# Designing a minibinder for a Streptomyces carrier domain

A leucine sits on a helix of the target, its hydrophobic side chain following directly after a polar threonine and serine. The target is a carrier domain-containing protein from Streptomyces, and the sequence here may be a single domain of it. The binder is a helical miniprotein of 94 residues.

Target sequence: MSSSAARGSGSDVDRIVTGHWRDTLQLDDDYEDYTFYELGGTSLTAAQLVLTLGRELGCRISVQAVADNPTLRQFRAHVLSIAAQAGA

Starting binder: SSAEELARAIDEALESGRDPEALARLMDRLLEVMDPETRAEVLEALGRGDPEYFLSDDPSWFEAAAAEVPGLSEEKRERARELLRELIEELIAQ

The two are predicted to dock like this:
Amino acid sequence: MSSSAARGSGSDVDRIVTGHWRDTLQLDDDYEDYTFYELGGTSLTAAQLVLTLGRELGCRISVQAVADNPTLRQFRAHVLSIAAQAGA
Amino acid sequence: SSAEELARAIDEALESGRDPEALARLMDRLLEVMDPETRAEVLEALGRGDPEYFLSDDPSWFEAAAAEVPGLSEEKRERARELLRELIEELIAQ
Repeated sequence: MSSSAARGSGSDVDRIVTGHWRDTLQLDDDYEDYTFYELGGTSLTAAQLVLTLGRELGCRISVQAVADNPTLRQFRAHVLSIAAQAGA
Repeated sequence: SSAEELARAIDEALESGRDPEALARLMDRLLEVMDPETRAEVLEALGRGDPEYFLSDDPSWFEAAAAEVPGLSEEKRERARELLRELIEELIAQ
């Protein structure tokens, strides 16, 4: 039941984005208000992040979205919006 | 300067072989010197995981940026391009 209900769930999207953000940057905490690039990110790691998220969430996320929404807090909100539109 | 930073990133990538962090930094230095239109094309191709963009004929994405480094040998240019292409292919293939 939980997996079928979770497709468009905001809390599941937030968890998925946070997990891959932390994994991509090899972080031990969220550091929600530091930028991806302040935390050691590069354009290639941003590409890896958005490819992984796009595949898992079933939506297209551009690398530019990381540049335009460079903190986890901003990026998570942006991806949630994209995923909600794709689920509608 | 941006050209000097790119030259150092090329040398660093070639000295380290296949260090993914050095290659990722090299890619960022290339993106910094690209014109905005080419940069956008490269970022879009990366985000969609498009291997054909990076496998095409001597891709303008690398050569235009490499031209900003005066005196860069053809050997260094070719080797750096190949290492980056391999990393990008690996990233896309996962």

Every structure and binding effect described here is computed, and none is measured. Each design is built from the current lead, the best binder so far, and compared with it.

## E44Y

What happens when E44, on the binder's third helix, becomes tyrosine?

Prediction: E44Y is expected to give a weaker binder. The glutamate forms a salt bridge with target R60, whereas tyrosine only grazes that arginine. Losing the charge pair probably costs more than the ring returns. The starting binder remains the current lead.

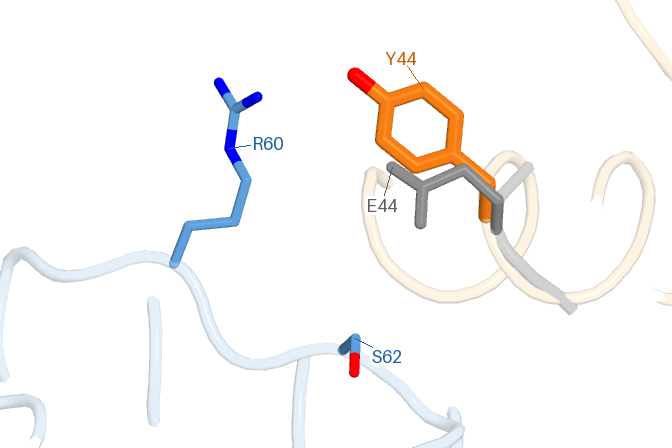
E44Y near target R60 and S62, with the old side chain in gray, the new one in orange and target residues in blue. These views use one predicted model apiece and draw its polar contacts as dashes; some don't hold up in repeat predictions, and the text doesn't count them.

## L91A

How does alanine fare in place of L91, on the binder's sixth helix?

Prediction: L91A is predicted to weaken binding and is set aside. Leucine rests against target L44 and Q48, while alanine reaches only L44. The shorter side chain likely buries less of the target's surface.

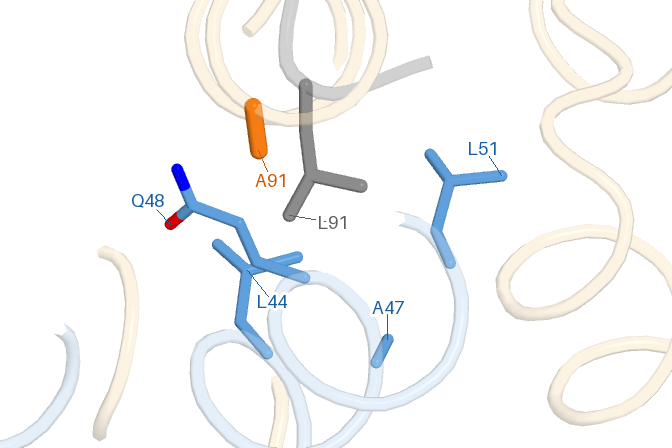
L91A with target L44, A47, Q48 and L51.

## D28N

What follows when D28, on the binder's second helix, becomes asparagine?

Prediction: D28N is computed to be strongly unfavorable and is dropped. Aspartate lies against target T42 and hydrogen bonds to target S43, including its backbone. With asparagine, the binder has no reliable placement. Because the side chains are similar in size, the negative charge may be what matters: carboxylates suit the exposed backbone NH groups at the start of a helix, where S43 sits.

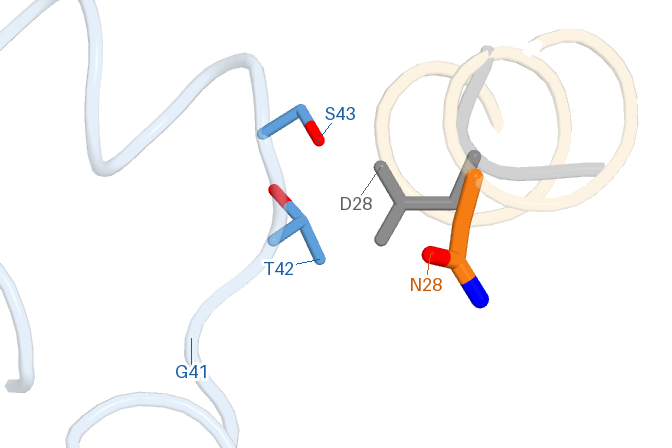
D28N laid onto the current lead's pose, with target G41, T42 and S43.

## L91H

What does histidine do in place of binder L91?

Prediction: The L91H design is expected to be a much weaker binder and is not kept. Leucine's contacts with target L44 and Q48 give way to an uncertain binding arrangement. A rigid, polar ring may fit poorly beside the target's leucine, which could explain a larger penalty than alanine brings.

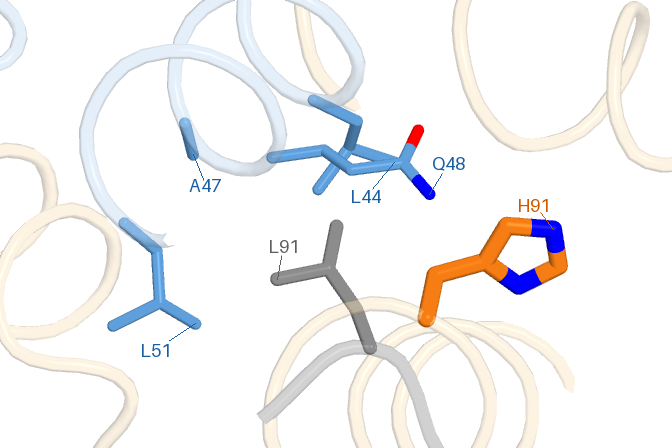
L91H beside target L44, A47, Q48 and L51.

## D28L

What if binder D28 becomes leucine?

Prediction: D28L is predicted to weaken binding greatly, so the current lead stands. Leucine's side chain cannot reproduce aspartate's hydrogen bonds to target S43, and no dependable complex emerges. Together with D28N, this suggests that filling the space beside target T42 is not enough.

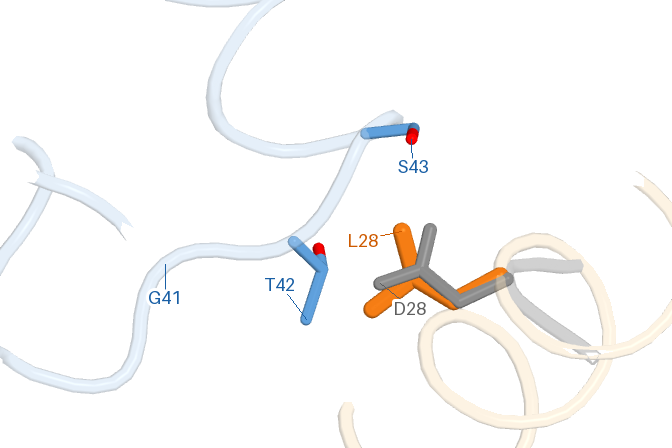
D28L overlaid on the current lead's pose, near target G41, T42 and S43.

## E44Q

How does glutamine compare with glutamate at binder position 44?

Prediction: E44Q is computed to be unfavorable and is left behind. The salt bridge to target R60 disappears, and glutamine finds no lasting partner. Since it keeps roughly the shape of glutamate, this result points to charge more clearly than E44Y does.

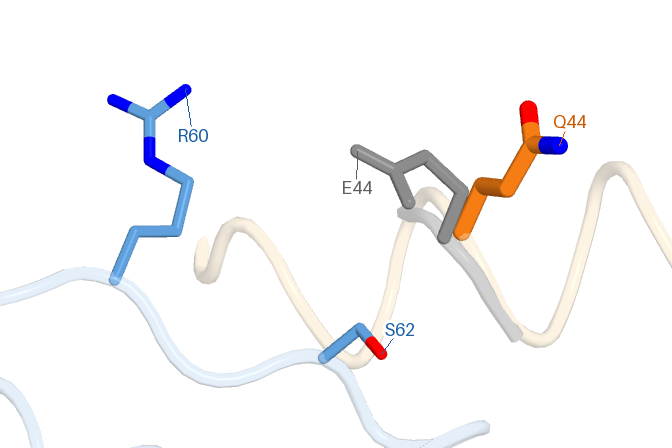
E44Q with target R60 and S62.

## L31Y

What comes of replacing L31, on the binder's second helix, with tyrosine?

Prediction: A much weaker binder is expected from L31Y, and it is discarded. Leucine only brushes target S43, yet with tyrosine the binder's position becomes uncertain. That faint contact does not explain the loss, though the larger ring might crowd the interface or the binder's own helices.

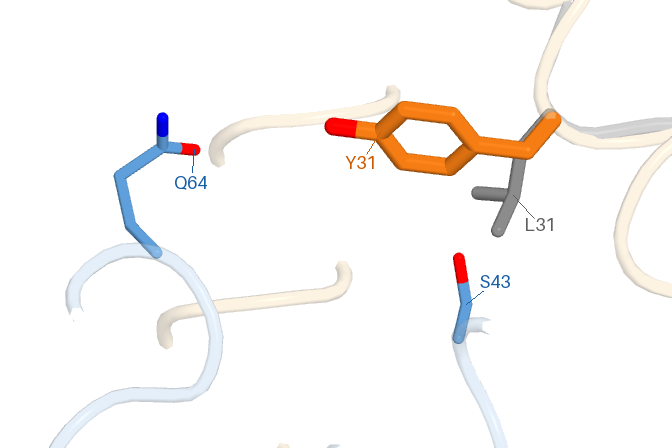
L31Y laid onto the current lead's pose, with target S43 and Q64.

## L43R

What is the effect of arginine in place of L43, on the binder's third helix?

Prediction: L43R is predicted to weaken binding sharply, and leucine stays. It nestles against target V63, whereas the arginine design has no well-defined bound position. A valine offers nothing to offset the cost of burying a charge, which is a likely reason.

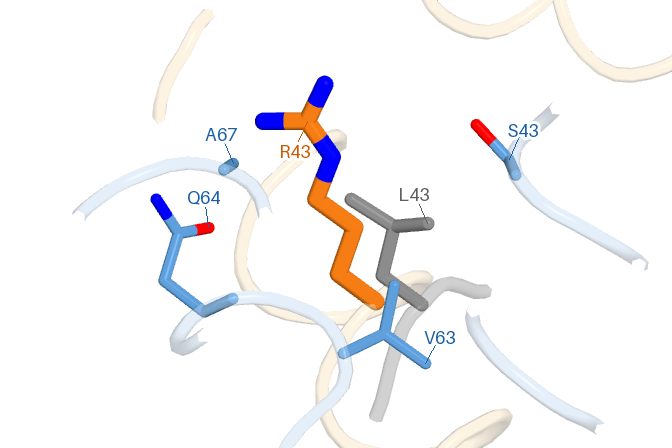
L43R among target S43, V63, Q64 and A67.

## L46M

How does the design respond when L46, also on the binder's third helix, becomes methionine?

Prediction: L46M is computed to be highly unfavorable and is not adopted. Leucine presses against target L44, but the methionine design cannot be placed with confidence. Both side chains are hydrophobic, so the fit may depend on leucine's compact, branched shape.

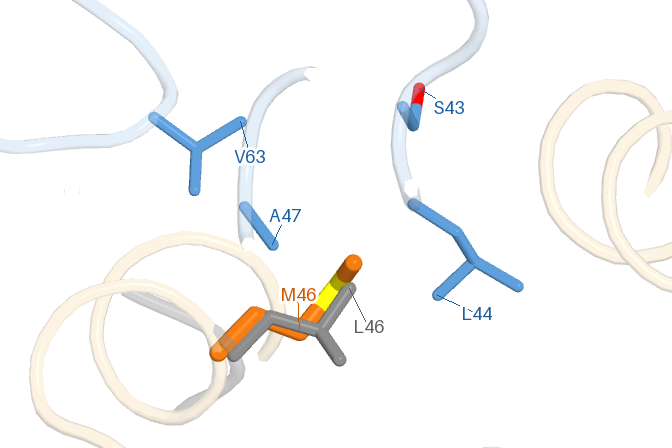
L46M with target S43, L44, A47 and V63.

## D28E

What happens when binder D28 becomes glutamate?

Prediction: D28E is predicted to strengthen binding. Aspartate's hydrogen bonds to target S43 are exchanged for hydrogen bonds to target T42 and the backbone of target L44, while packing against T42 persists. Elsewhere, binder L91 loses its contact with target L44.

Glutamate keeps the charge that asparagine and leucine lack, and its extra methylene may position the carboxylate better at the start of the target helix. This design becomes the current lead.

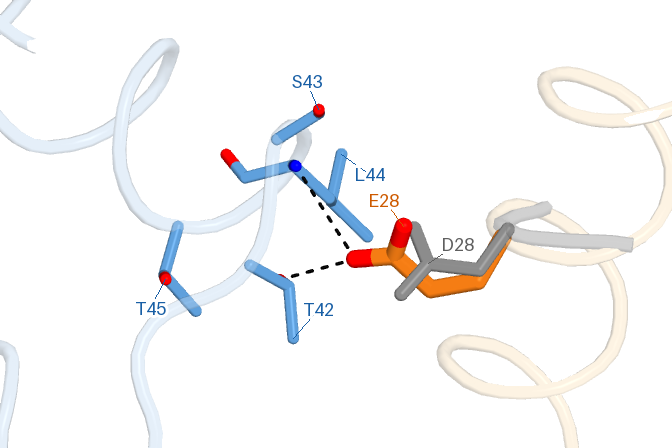
D28E with target T42, S43, L44 and T45, the previous binder laid onto the new pose.

## A40R and L55E

What results from combining A40R, on the binder's third helix, with L55E on its fourth?

Prediction: With A40R and L55E, the design is expected to be a stronger binder. Neither position touches the target consistently before or after, so the contacts do not explain the gain. Effects on the binder's fold or surface charge are possible, and neither substitution can be credited alone. Both pass into the current lead.

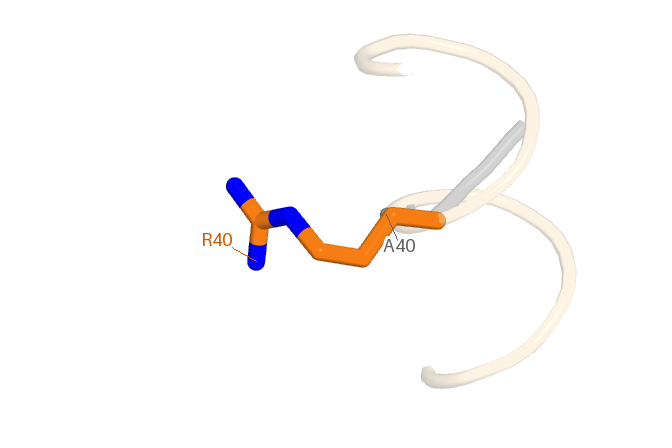
A40R, with no target residue near enough to draw.

## I92E

What does glutamate do in place of I92, on the binder's sixth helix?

Prediction: I92E is computed to be very unfavorable and is dropped. Isoleucine makes a backbone hydrogen bond with target R55, while the glutamate design lacks a trustworthy bound arrangement. An acid near an arginine looks attractive, but proximity does not guarantee a salt bridge. The isoleucine side chain may help hold this end of the helix in place.

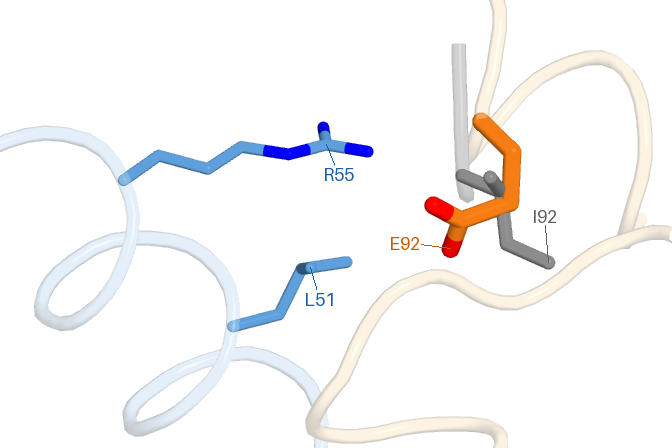
I92E overlaid on the current lead's pose, with target L51 and R55.

## L87Y

How does tyrosine fare in place of L87, on the same binder helix?

Prediction: L87Y is computed to be favorable. Leucine has no persistent contact with the target, whereas tyrosine lightly touches target L44 and Q48. Meanwhile, binder L91 stops resting against Q48. The longer side chain may cover the edge of the site, although such light contacts explain the gain only in part. L87Y joins the current lead.

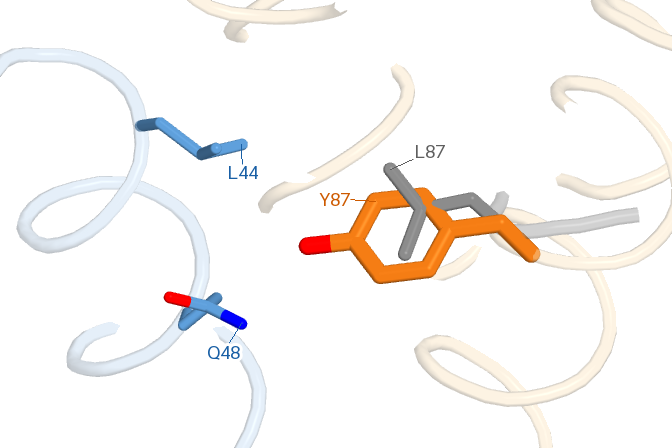
L87Y beside target L44 and Q48.

## M27F and R48D

What follows from M27F, on the binder's second helix, together with R48D on its third?

Prediction: M27F with R48D is predicted to leave binding about the same. Phenylalanine lies against target L44, as methionine does. Binder R48 holds a positive charge close to target R60, and aspartate replaces that pairing with a salt bridge. Binder E44, which no longer bridges to R60 in the current lead, does so again.

The improved charge pairing brings no net gain. The substitutions might offset each other, or exposed salt bridges may be worth little here. Neither is carried forward.

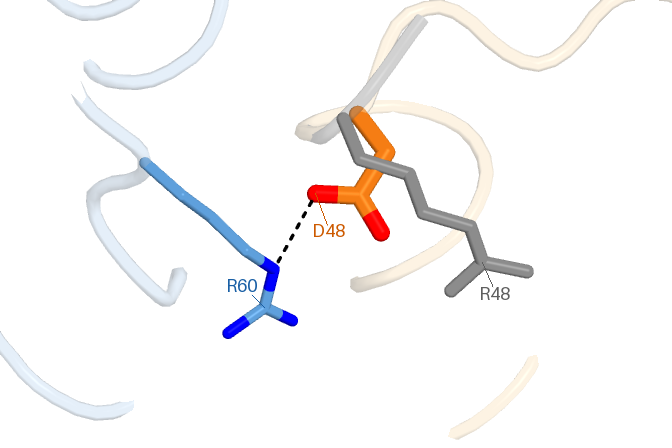
R48D with target R60.

## M27S and E44M

What if binder M27 becomes serine while E44 becomes methionine?

Prediction: M27S with E44M is expected to give a far weaker binder, and the pair is rejected. Serine scarcely reaches target L44, against which M27 sits. In the current lead, binder E44 hydrogen bonds to target S62 and the backbone of V63 and Q64, and lies against S62 and V63. Methionine keeps only a glancing contact with V63.

Binder E28 regains a hydrogen bond to the backbone of target L44, apparently too little to compensate. Either the lost packing or the lost polar network could dominate.

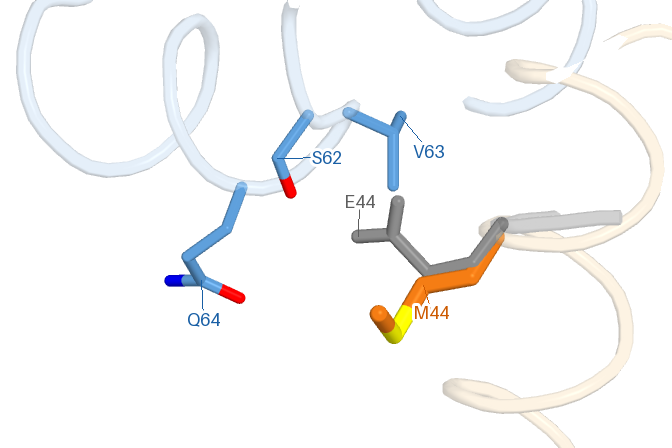
E44M with target S62, V63 and Q64.

## A24Y and G49E

What is the effect of A24Y, on the binder's second helix, along with G49E in a loop?

Prediction: Together, A24Y and G49E are predicted to weaken binding severely, so neither is kept. Alanine skims target L44, and glycine skims target L51 and R55. With the larger residues, the complex is poorly defined. Tyrosine may lack room, or the loop may need glycine's flexibility, but this design cannot separate those causes.

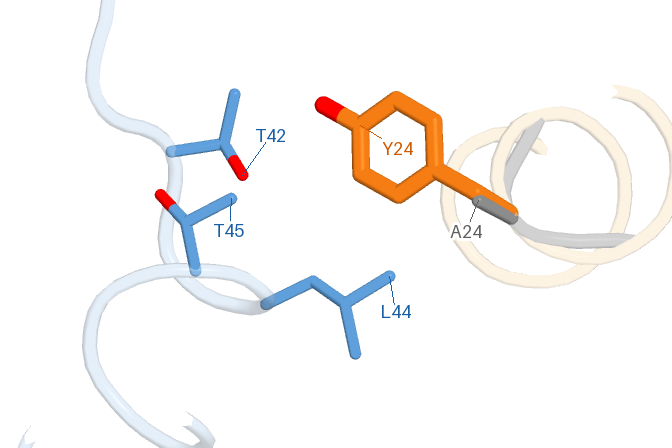
A24Y laid onto the current lead's pose, with target T42, L44 and T45.

## E28R and A93D

How does the binder fare with E28R plus A93D, near the end of its sixth helix?

Prediction: The combination of E28R and A93D is computed to be unfavorable and is set aside. Glutamate hydrogen bonds to target T42 and leans on target L44, while arginine maintains no contact. Binder position 93 just grazes target R55 as either alanine or aspartate. The charge reversal is a plausible cause, given the other designs at position 28, but it is not tested alone.

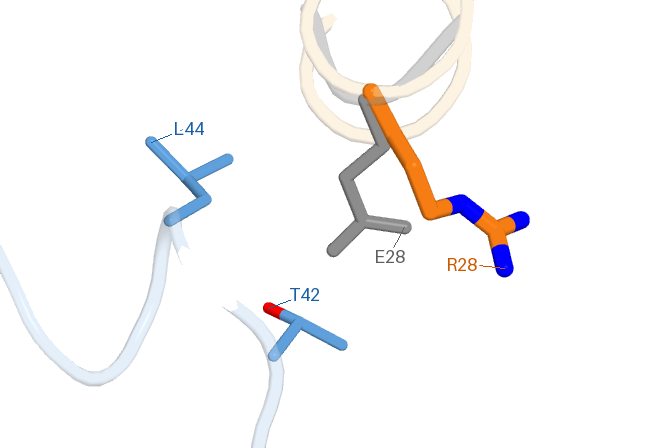
E28R near target T42 and L44.

## L30A

What happens when L30, on the binder's second helix, becomes alanine?

Prediction: L30A is computed to be roughly neutral. Neither side chain has a sustained contact with the target, which is consistent with a position outside the interface. The current lead is retained.

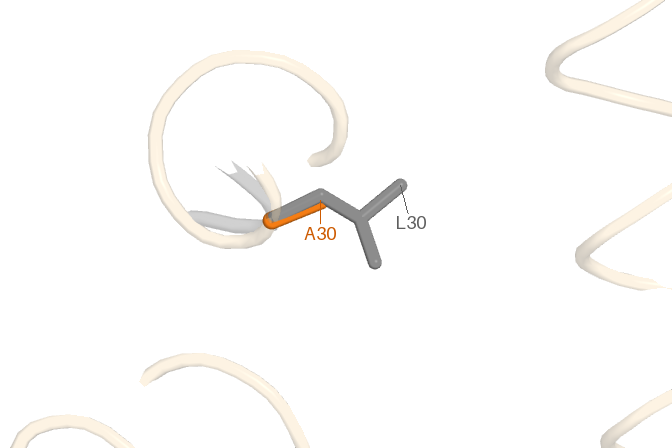
L30A, with no target residue close enough to show.

## The final design

The best design carries D28E, A40R, L55E and L87Y. It is expected to be a much stronger binder than the starting sequence, and its interface is modelled with confidence.

Final binder: SSAEELARAIDEALESGRDPEALARLMERLLEVMDPETRREVLEALGRGDPEYFESDDPSWFEAAAAEVPGLSEEKRERARELLREYIEELIAQ

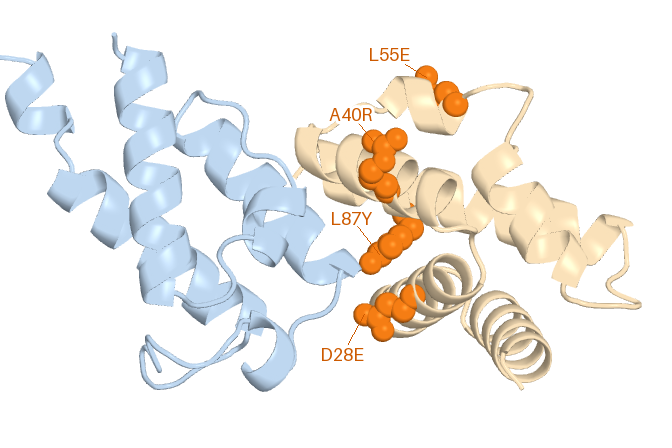
The whole final complex, with the target in pale blue, the binder in pale orange and side chains that differ from the start as orange spheres.

## What this target wants from a binder

The predictions favor acidic side chains at binder positions 28 and 44. At 28, glutamate does best, hydrogen bonding to target T42 and lying against target L44, while the neutral replacements fare very poorly. At 44, glutamate engages target S62 and the backbone of V63 and Q64 in the final complex, and every design that replaces it is predicted to bind more weakly.

Alongside these, the predictions favor closely fitting hydrophobic residues. In the final complex, binder M27 meets target L44, binder L43 meets target S43 and V63, and binder L46 meets target A47. On the binder's sixth helix, they favor Y87, L91 and I92, the last making a backbone hydrogen bond with target R55. Binder R40 and E55 are favored as a pair, for reasons the contacts do not reveal.

The computed results argue against arginine at binder position 43, glutamate at 92, methionine at 46, tyrosine at 31, and alanine or histidine at 91. Shrinking 27 or enlarging 24 and 49 also looks risky, although that evidence comes only from combined substitutions.